The target is a UDP-glucose/GDP-mannose dehydrogenase N-terminal domain-containing protein from Opisthokonta, possibly just one domain of it. The binder is an antibody Fv.

Target sequence: MVTKICGIGAGYVGGSTLSVIAKYCPEIQVTIVDISQKLIDQWNSDVLPIYEPGLDEIVHKVRGKNLFFSTDVDNAIDQAEVIFISVDTPTKKYGMGQVSI

Starting binder: VH: EVQLQESGPSLVKPSQTLSLTCSVTGDTSTIFSWSWIRKFPGNKLEYMGYIAYLEITNYHPSLKSRISITRDTSKNQYYLQLNSVTTEDTATYYCASEDEFVWGAGTTVTVSS VL: DIVLTQSPATLSVTPGDSVSLSCRASQSVRKFLHWYQQKSHESPRLLIKYATTLESGIPSRFSGSGSGTDFTLSINSVETEDFGMYFCQQDSNRILTFGGGTKLEIK

Folding the sequences together gives this model.
């Protein structure tokens, strides 16, 4: 059973999609990573970097419980069983075969 | 629908540990965290802390040194421990689901010699 | 901690009157303010969530308005079952806080 997911890229698609997954799966730890400390700080703040109807309530409900935003890319990838990639060009690609035990 | 019920002793002596149980029934599939809240004489409410499904805890800083919140998933039970109590810990204790905005009926605990 | 200040402390009215209860936050809580009713010896009952959203099963005579620091609960044409205590609560951060309450009582 999958218990740890890492999302690479905290942009509009990655941030919103994986936050919804965290809402419906309280047993799954979802870590969204990005090299941009500024973007990660925004996701961890009271004012999200993007607007989507309902997203503010979702992130507010699950952030710090099973949803985490981090710049520690390597650690999150090492711990993840499934990796989602949602970055624009240029692409930071971490293959699905890099899921650690 | 979810229902919460607190249980435990109604009288605890100073310096002892207060231990309470929250028993949860109904549909818990949408609940992410379980909280403890207390109401003092005079009707002041104080948030104490929560435990999330993954057992991550968050405690009010004023209680951080004395409080422990734990759970037993197989029993759908959530536990409060408050160490080194004083008469100022006399209150009605509630467990609650913030996600569903639902509170238990509360249990009154008196701390007295 | 974010302080929630409710006013008035007591509101004496006749059934049929319309009333407004105030909750003011010491800093912005955005929309993360909720209103509860609590009668003697009962657990709190949610009325309004996220400042303006009426909870299912709550009469439409209840409404909420405001955002940021100033919030209002309105009761249009008070009924006898509406008398009791009303609290605001915020969860804009991880430390929940509560207002001191407004007692709605019969005149």
């Amino acid at each position: 059973m999958v218990t740890k997911i890492c999302g690479i890229g905290a942009g509009y698609v990655g941030g919103s999609t994986l936050s919804v997954i965290a809402k419906y799966c309280p047993e799954i730890q979802v870590t969204i990573v990005d090299i941009s400390q500024k973007l990660i700080d925004q996701w961890n703040s009271d004012v999200l970097p993007i607007y989507e109807p309902g997203l503010d309530e979702i992130v507010h409900k699950v952030r710090g419980k099973n949803l985490f935003f981090s710049t520690d890319v390597d650690n999150a990838i090492d711990q993840a069983e499934v990796i989602f990639i949602s970055v624009d060009t240029p692409t930071k690609k971490y293959g699905m075969g890099q899921v650690s035990i | 629908e979810v229902q919460l019920q607190e249980s435990g002793p109604s009288l605890v002596k100073p310096s002892q540990t207060l231990s309470l149980t929250c028993s949860v029934t109904g549909d818990t599939s949408t609940i992410f965290s379980w909280s403890w809240i207390r109401k003092f004489p005079g009707n002041k409410l104080e948030y104490m802390g929560y435990i999330a499904y993954l057992e991550i805890t968050n405690y009010h800083p004023s209680l951080k040194s004395r409080i422990s919140i734990t759970r037993d998933t197989s029993k759908n039970q959530y536990y409060l421990q408050l160490n080194s109590v004083t008469t100022e810990d006399t209150a009605t204790y509630y467990c609650a689901s913030e996600d569903e905005f639902v509170w238990g009926a509360g249990t009154t605990v008196t701390v007295s010699s | 901690d974010i302080v929630l200040t409710q006013s008035p402390a007591t509101l004496s009215v006749t059934p049929g009157d319309s009333v407004s209860l105030s909750c003011r936050a010491s800093q912005s809580v955005r929309k993360f303010l909720h209103w509860y009713q609590q009668k003697s010896h009962e657990s709190p009952r949610l009325l309004i969530k996220y400042a303006t959203t009426l909870e299912s099963g709550i009469p439409s005579r209840f409404s909420g308005s405001g955002s940021g620091t100033d919030f209002t609960l309105s009761i249009n044409s008070v009924e006898t079952e509406d008398f009791g205590m009303y609290f605001c609560q915020q969860d804009s951060n991880r430390i929940l806080t509560f207002g001191g309450g407004t007692k709605l009582e019969i005149k």

The site spans Ala22 to Gln29, Asp46, and much of the helix, loop and strand from Asp56 to Phe68. Numbering is sequential along each chain. Binder residues are marked VH or VL, and unmarked residues are the target's.

All structures and binding outcomes here are computed, not measured. Each step edits the reference, the best design so far.

## Step 1

Should this combination be avoided: VH phenylalanine 32 to tyrosine, VH serine 33 to isoleucine, VH leucine 54 to methionine and VL phenylalanine 32 to isoleucine?

Prediction: Yes, binding drops sharply.

In the reference, VH Phe32 rests against Lys23, Pro26, Lys61 and Val62, VH Leu54 against Glu27, Gln29 and Asn66, and VL Phe32 against His60. Isoleucine cannot keep VH Ser33's hydroxyl for bonding to Lys65, but the variant has no reliable placement and no edit can be singled out.

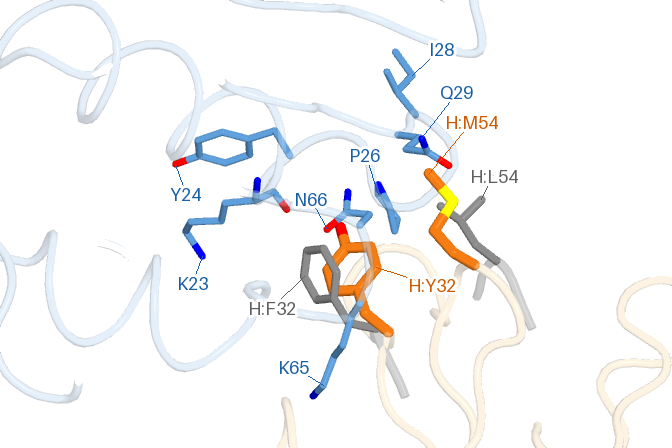
VH phenylalanine 32 to tyrosine and leucine 54 to methionine, overlaid on the reference pose near Pro26, Gln29 and Lys65, with old side chains gray, new ones orange and target residues blue. Throughout, dashed lines are the polar contacts of just the one model drawn; the discussion ignores those that don't recur across predictions.

## Step 2

With VH serine 29 to asparagine and VH aspartate 99 to lysine, is binding better or worse?

Prediction: Much worse.

VH Ser29 only grazes Pro26, whereas VH Asp99 touches Lys61 and forms a salt bridge with Lys65. A positive charge beside those lysines plausibly repels them, though the variant's position is uncertain.

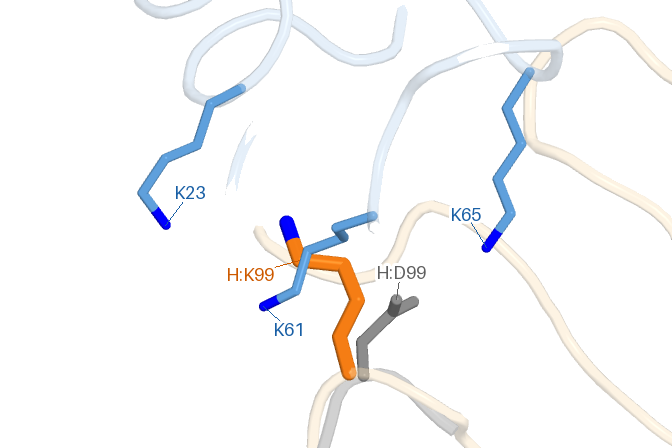
VH aspartate 99 to lysine, overlaid on the reference pose near Lys61 and Lys65.

## Step 3

Which binds more tightly, the reference or a variant with VH serine 33 to threonine and VH glutamate 98 to phenylalanine?

Prediction: The reference, by far.

Both original residues lie by Lys65. Threonine keeps a hydroxyl but adds bulk, and phenylalanine removes a negative charge. Either might explain why no dependable complex emerges.

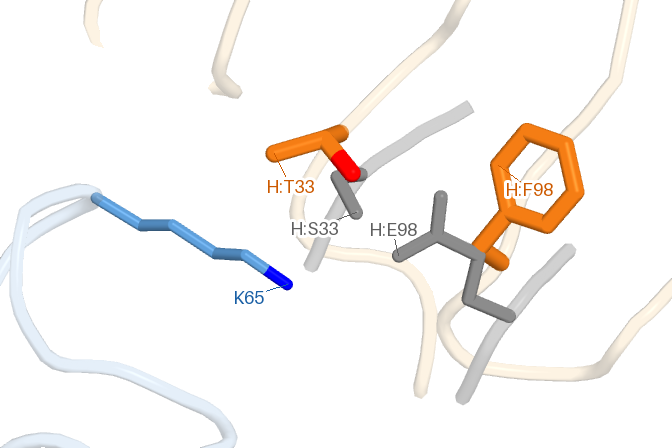
VH serine 33 to threonine and glutamate 98 to phenylalanine, with Lys65.

## Step 4

Is VL phenylalanine 32 to arginine enhancing, neutral or detrimental?

Prediction: Strongly detrimental.

This edit alone leaves the binder without a convincing fit. The ring lies against His60, and a flexible, charged chain is probably a poor substitute for that flat surface.

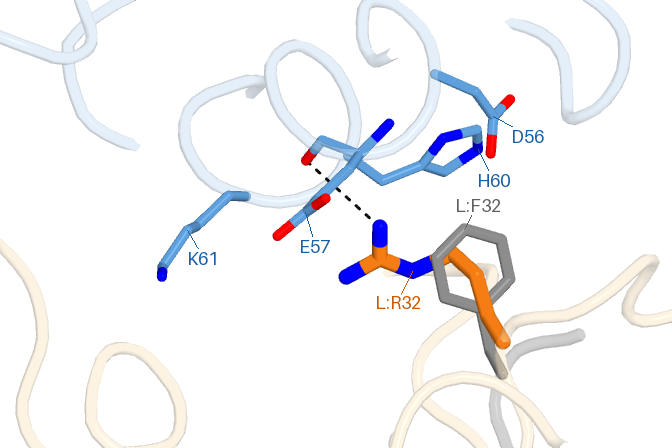
VL phenylalanine 32 to arginine, with Asp56, Glu57, His60 and Lys61.

## Step 5

Would four VH edits hurt binding: serine 29 to arginine, serine 33 to alanine, isoleucine 56 to lysine and glutamate 98 to tyrosine?

Prediction: Yes, badly.

Together they remove a hydroxyl and an acid near Lys65 and put a charge where VH Ile56 meets Phe68. All are plausible costs, but the placement is too uncertain to say more.

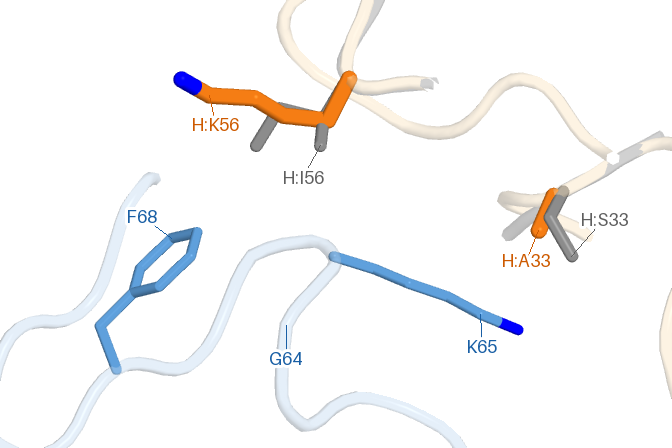
VH isoleucine 56 to lysine and serine 33 to alanine, overlaid on the reference pose near Lys65 and Phe68.

## Step 6

In which direction does VH phenylalanine 32 to proline shift affinity?

Prediction: Upward, and this variant becomes the reference.

Proline keeps only Val62 among the ring's close partners, while VH Thr30 settles against Tyr24. Lost contact does not explain a gain, but a smaller residue may let the loop seat better.

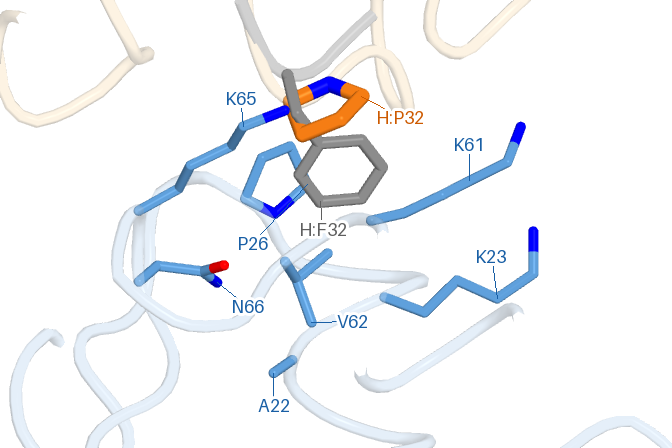
VH phenylalanine 32 to proline, with Lys23, Pro26, Lys61 and Val62.

## Step 7

Should VH proline 32 to isoleucine with VL lysine 31 to histidine be avoided?

Prediction: No, binding improves, and both edits carry forward.

Isoleucine reaches beyond Val62 to Lys23, Pro26 and Lys65, apparently filling the patch without a ring's bulk. Histidine trades a salt bridge with Glu57 for a hydrogen bond. VL Phe32 also gains Glu57, while VL Asp91 loses its backbone bond to His60. The credit cannot be divided.

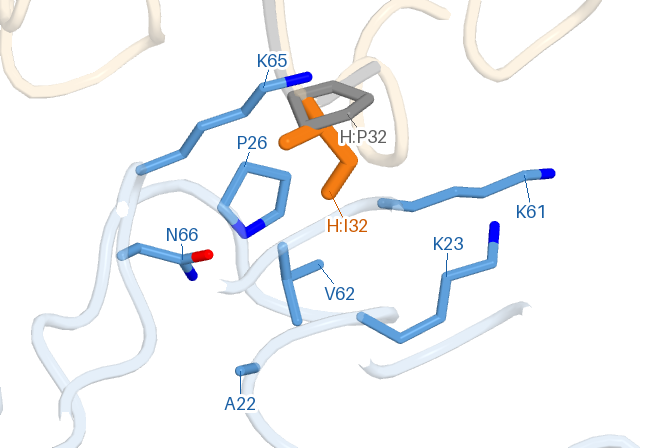
VH proline 32 to isoleucine, with Lys23, Pro26, Val62 and Lys65.

## Step 8

Is binding better or worse with VH threonine 30, VH isoleucine 32 and VL tyrosine 50 each changed to tryptophan, plus VL arginine 94 to glutamate?

Prediction: Far worse.

No trustworthy arrangement appears. Large rings may crowd the Pro26 patch or Glu57, which VL Tyr50 touches. The charge reversal, at a position only brushing Arg63 and Gly64, could also contribute.

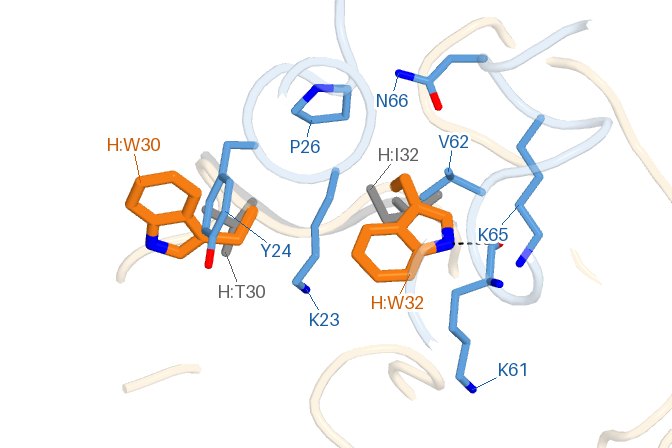
VH isoleucine 32 and threonine 30 to tryptophan, with Lys23, Tyr24, Pro26 and Val62.

## Step 9

Which binds more tightly, the reference or the VL asparagine 93 to serine variant?

Prediction: They look equivalent, so the reference stays.

Neither side chain makes lasting contact with the target, which probably explains the indifference.

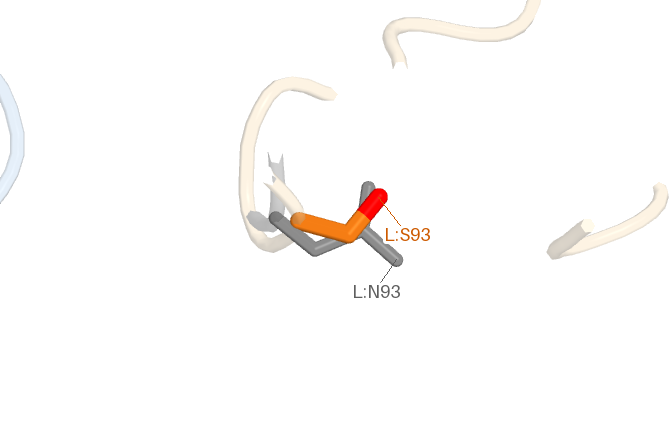
VL asparagine 93 to serine, with no target residue near enough to show.

## Step 10

How would you classify VH isoleucine 56 to tyrosine?

Prediction: Neutral, so it is not kept.

Tyrosine retains Phe68 and adds a hydrogen bond to Gln29, but gives up Lys65, and VH Ile32 loses Lys23. The gains and losses seem to cancel.

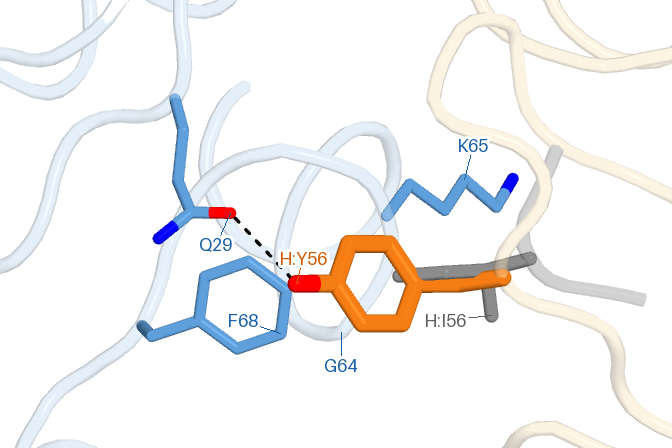
VH isoleucine 56 to tyrosine, with Gln29, Lys65 and Phe68.

## Step 11

Would VH isoleucine 32 to proline, VH alanine 52 to serine, VL histidine 31 to lysine and VL arginine 94 to glycine hurt binding?

Prediction: Yes, it weakens.

Proline merely skims the patch that isoleucine fills, a plausible cost. Serine still touches Lys65, and glycine loses only a glancing contact. Salt bridges from VL Lys31 to Asp56 and Glu57, and added hydrogen bonds to Asp46 and His60, evidently do not compensate.

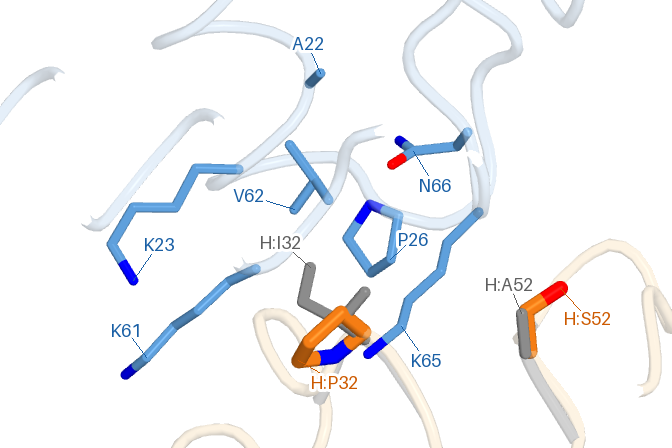
VH isoleucine 32 to proline and alanine 52 to serine, with Pro26, Val62 and Lys65.

## Step 12

Which way does affinity move with VH serine 29 to lysine, VH glutamate 55 to aspartate, VL histidine 31 to lysine and VL arginine 94 to glycine?

Prediction: Steeply downward.

VL Lys31 again bridges Asp56 and Glu57, the other edited positions have little or no contact, and VH Leu54 loses Glu27. These changes do not explain so large a drop.

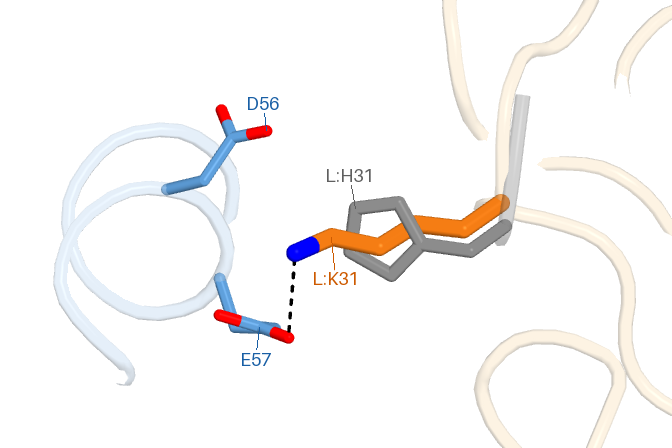
VL histidine 31 to lysine, with Asp56 and Glu57.

## Step 13

Should this set be avoided: VH serine 29 to lysine, VH phenylalanine 101 to tyrosine, VL serine 92 to glutamine and VL asparagine 93 to serine?

Prediction: No, binding rises, and all four edits enter the reference.

Two faint contacts become hydrogen bonds. VH Tyr101, with its added hydroxyl, bonds to Lys61, and the longer VL Gln92 bonds to Asp46 and, through backbone, His60. VL Arg30 gains a salt bridge with Asp46, and VL Asp91 regains its His60 bond. VH Lys29 and VL Ser93 remain peripheral, so this polar network is the likeliest cause, though no edit is isolated.

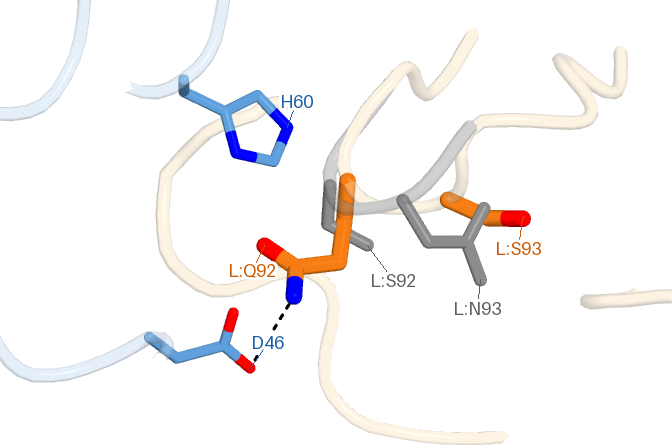
VL serine 92 to glutamine and asparagine 93 to serine, with Asp46 and His60.

## Step 14

Is binding better or worse with VH isoleucine 31 to lysine, VH leucine 54 and isoleucine 56 both to phenylalanine, and VL histidine 31 to lysine?

Prediction: Considerably worse.

VH Lys31 only grazes Pro26, and VL Lys31 bridges Glu57. VH Phe54 gains Thr3 and Ile28 but leaves Asn66, while VH Phe56 swaps Lys65 for Gln29. Elsewhere, VH Asp99 loses its packing against Lys61 and VL Gln92 its bond to His60, so the rings may shift the whole binder.

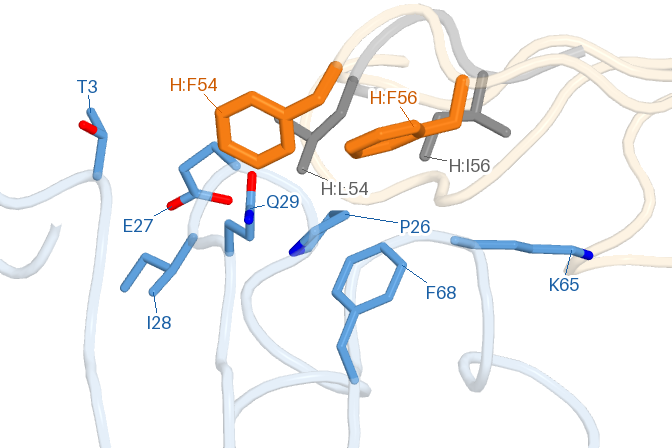
VH leucine 54 and isoleucine 56 to phenylalanine, with Thr3, Glu27, Gln29 and Phe68.

## Step 15

Which binds more tightly, the reference or the VH isoleucine 32 to glutamate variant?

Prediction: The reference does.

Glutamate keeps Pro26 and Val62 and bonds to Asn66, but loses Lys23 and Lys65, and VH Asp99 slips from Lys61. Despite the nearby lysines, this patch seems to prefer a nonpolar partner.

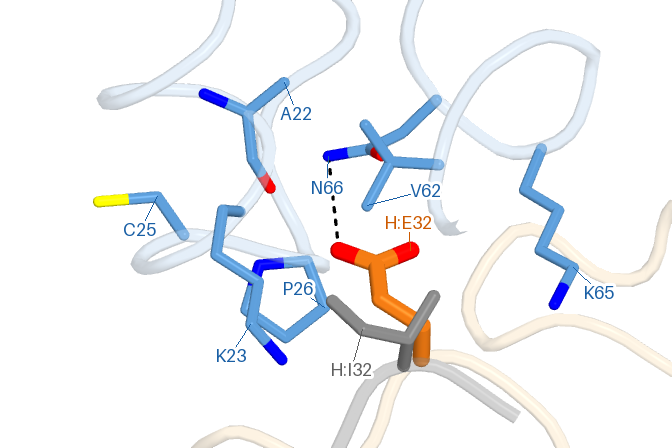
VH isoleucine 32 to glutamate, with Lys23, Pro26, Val62, Lys65 and Asn66.

## Step 16

How would you classify VH lysine 29 to isoleucine, VH leucine 54 to histidine, VH isoleucine 56 to aspartate and VL phenylalanine 32 to threonine together?

Prediction: Severely detrimental.

The complex cannot be modelled reliably. Three nonpolar residues turn polar, probably undermining contacts with Gln29, Phe68 and His60.

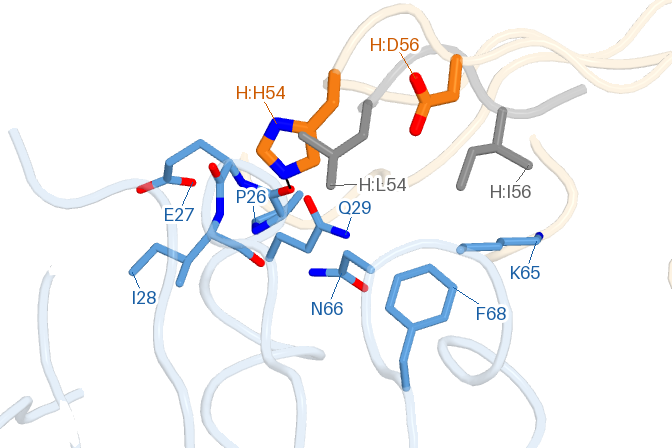
VH leucine 54 to histidine and isoleucine 56 to aspartate, with Glu27, Gln29, Asn66 and Phe68.

## What this target wants

The best design comes from step 13, with a confidently modelled interface and far better predicted binding than the start. It carries VH Lys29, Ile32 and Tyr101, and VL His31, Gln92 and Ser93.

Final binder: VH: EVQLQESGPSLVKPSQTLSLTCSVTGDTKTIISWSWIRKFPGNKLEYMGYIAYLEITNYHPSLKSRISITRDTSKNQYYLQLNSVTTEDTATYYCASEDEYVWGAGTTVTVSS VL: DIVLTQSPATLSVTPGDSVSLSCRASQSVRHFLHWYQQKSHESPRLLIKYATTLESGIPSRFSGSGSGTDFTLSINSVETEDFGMYFCQQDQSRILTFGGGTKLEIK

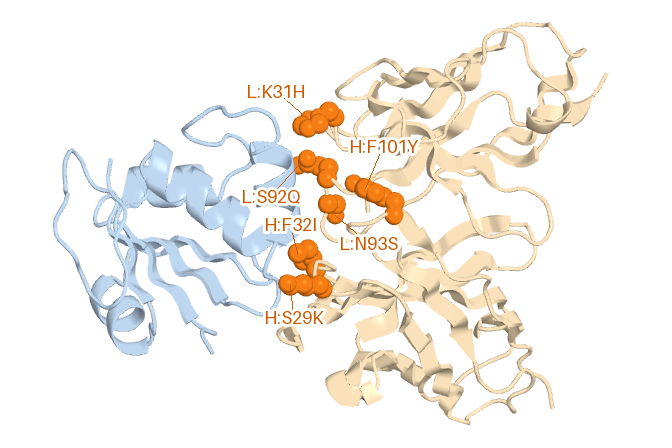
The final complex, with the target pale blue, the binder pale orange and side chains that differ from the start as orange spheres.

The predictions favor a compact, nonpolar VH residue 32 against Pro26 and Val62. Around Lys61 and Lys65, they favor hydroxyls and acids: VH Ser33, Glu98, Asp99 and Tyr101. VH Tyr50, Ala52, Tyr53, Leu54 and Ile56 supply packing from Pro26 across to Phe68, with tyrosine tolerated at VH 56.

On the light chain, they favor the VL Phe32 ring against His60, VL His31 and Tyr50 at Glu57, and hydrogen-bond donors at Asp46, namely VL Arg30 and Gln92.

The clearest things to avoid are glutamate at VH 32 and arginine at VL 32. Tested only in combinations, the predictions also disfavor several large rings at once, losing the polar partners of Lys65, and restoring lysine at VL 31, despite its salt bridges.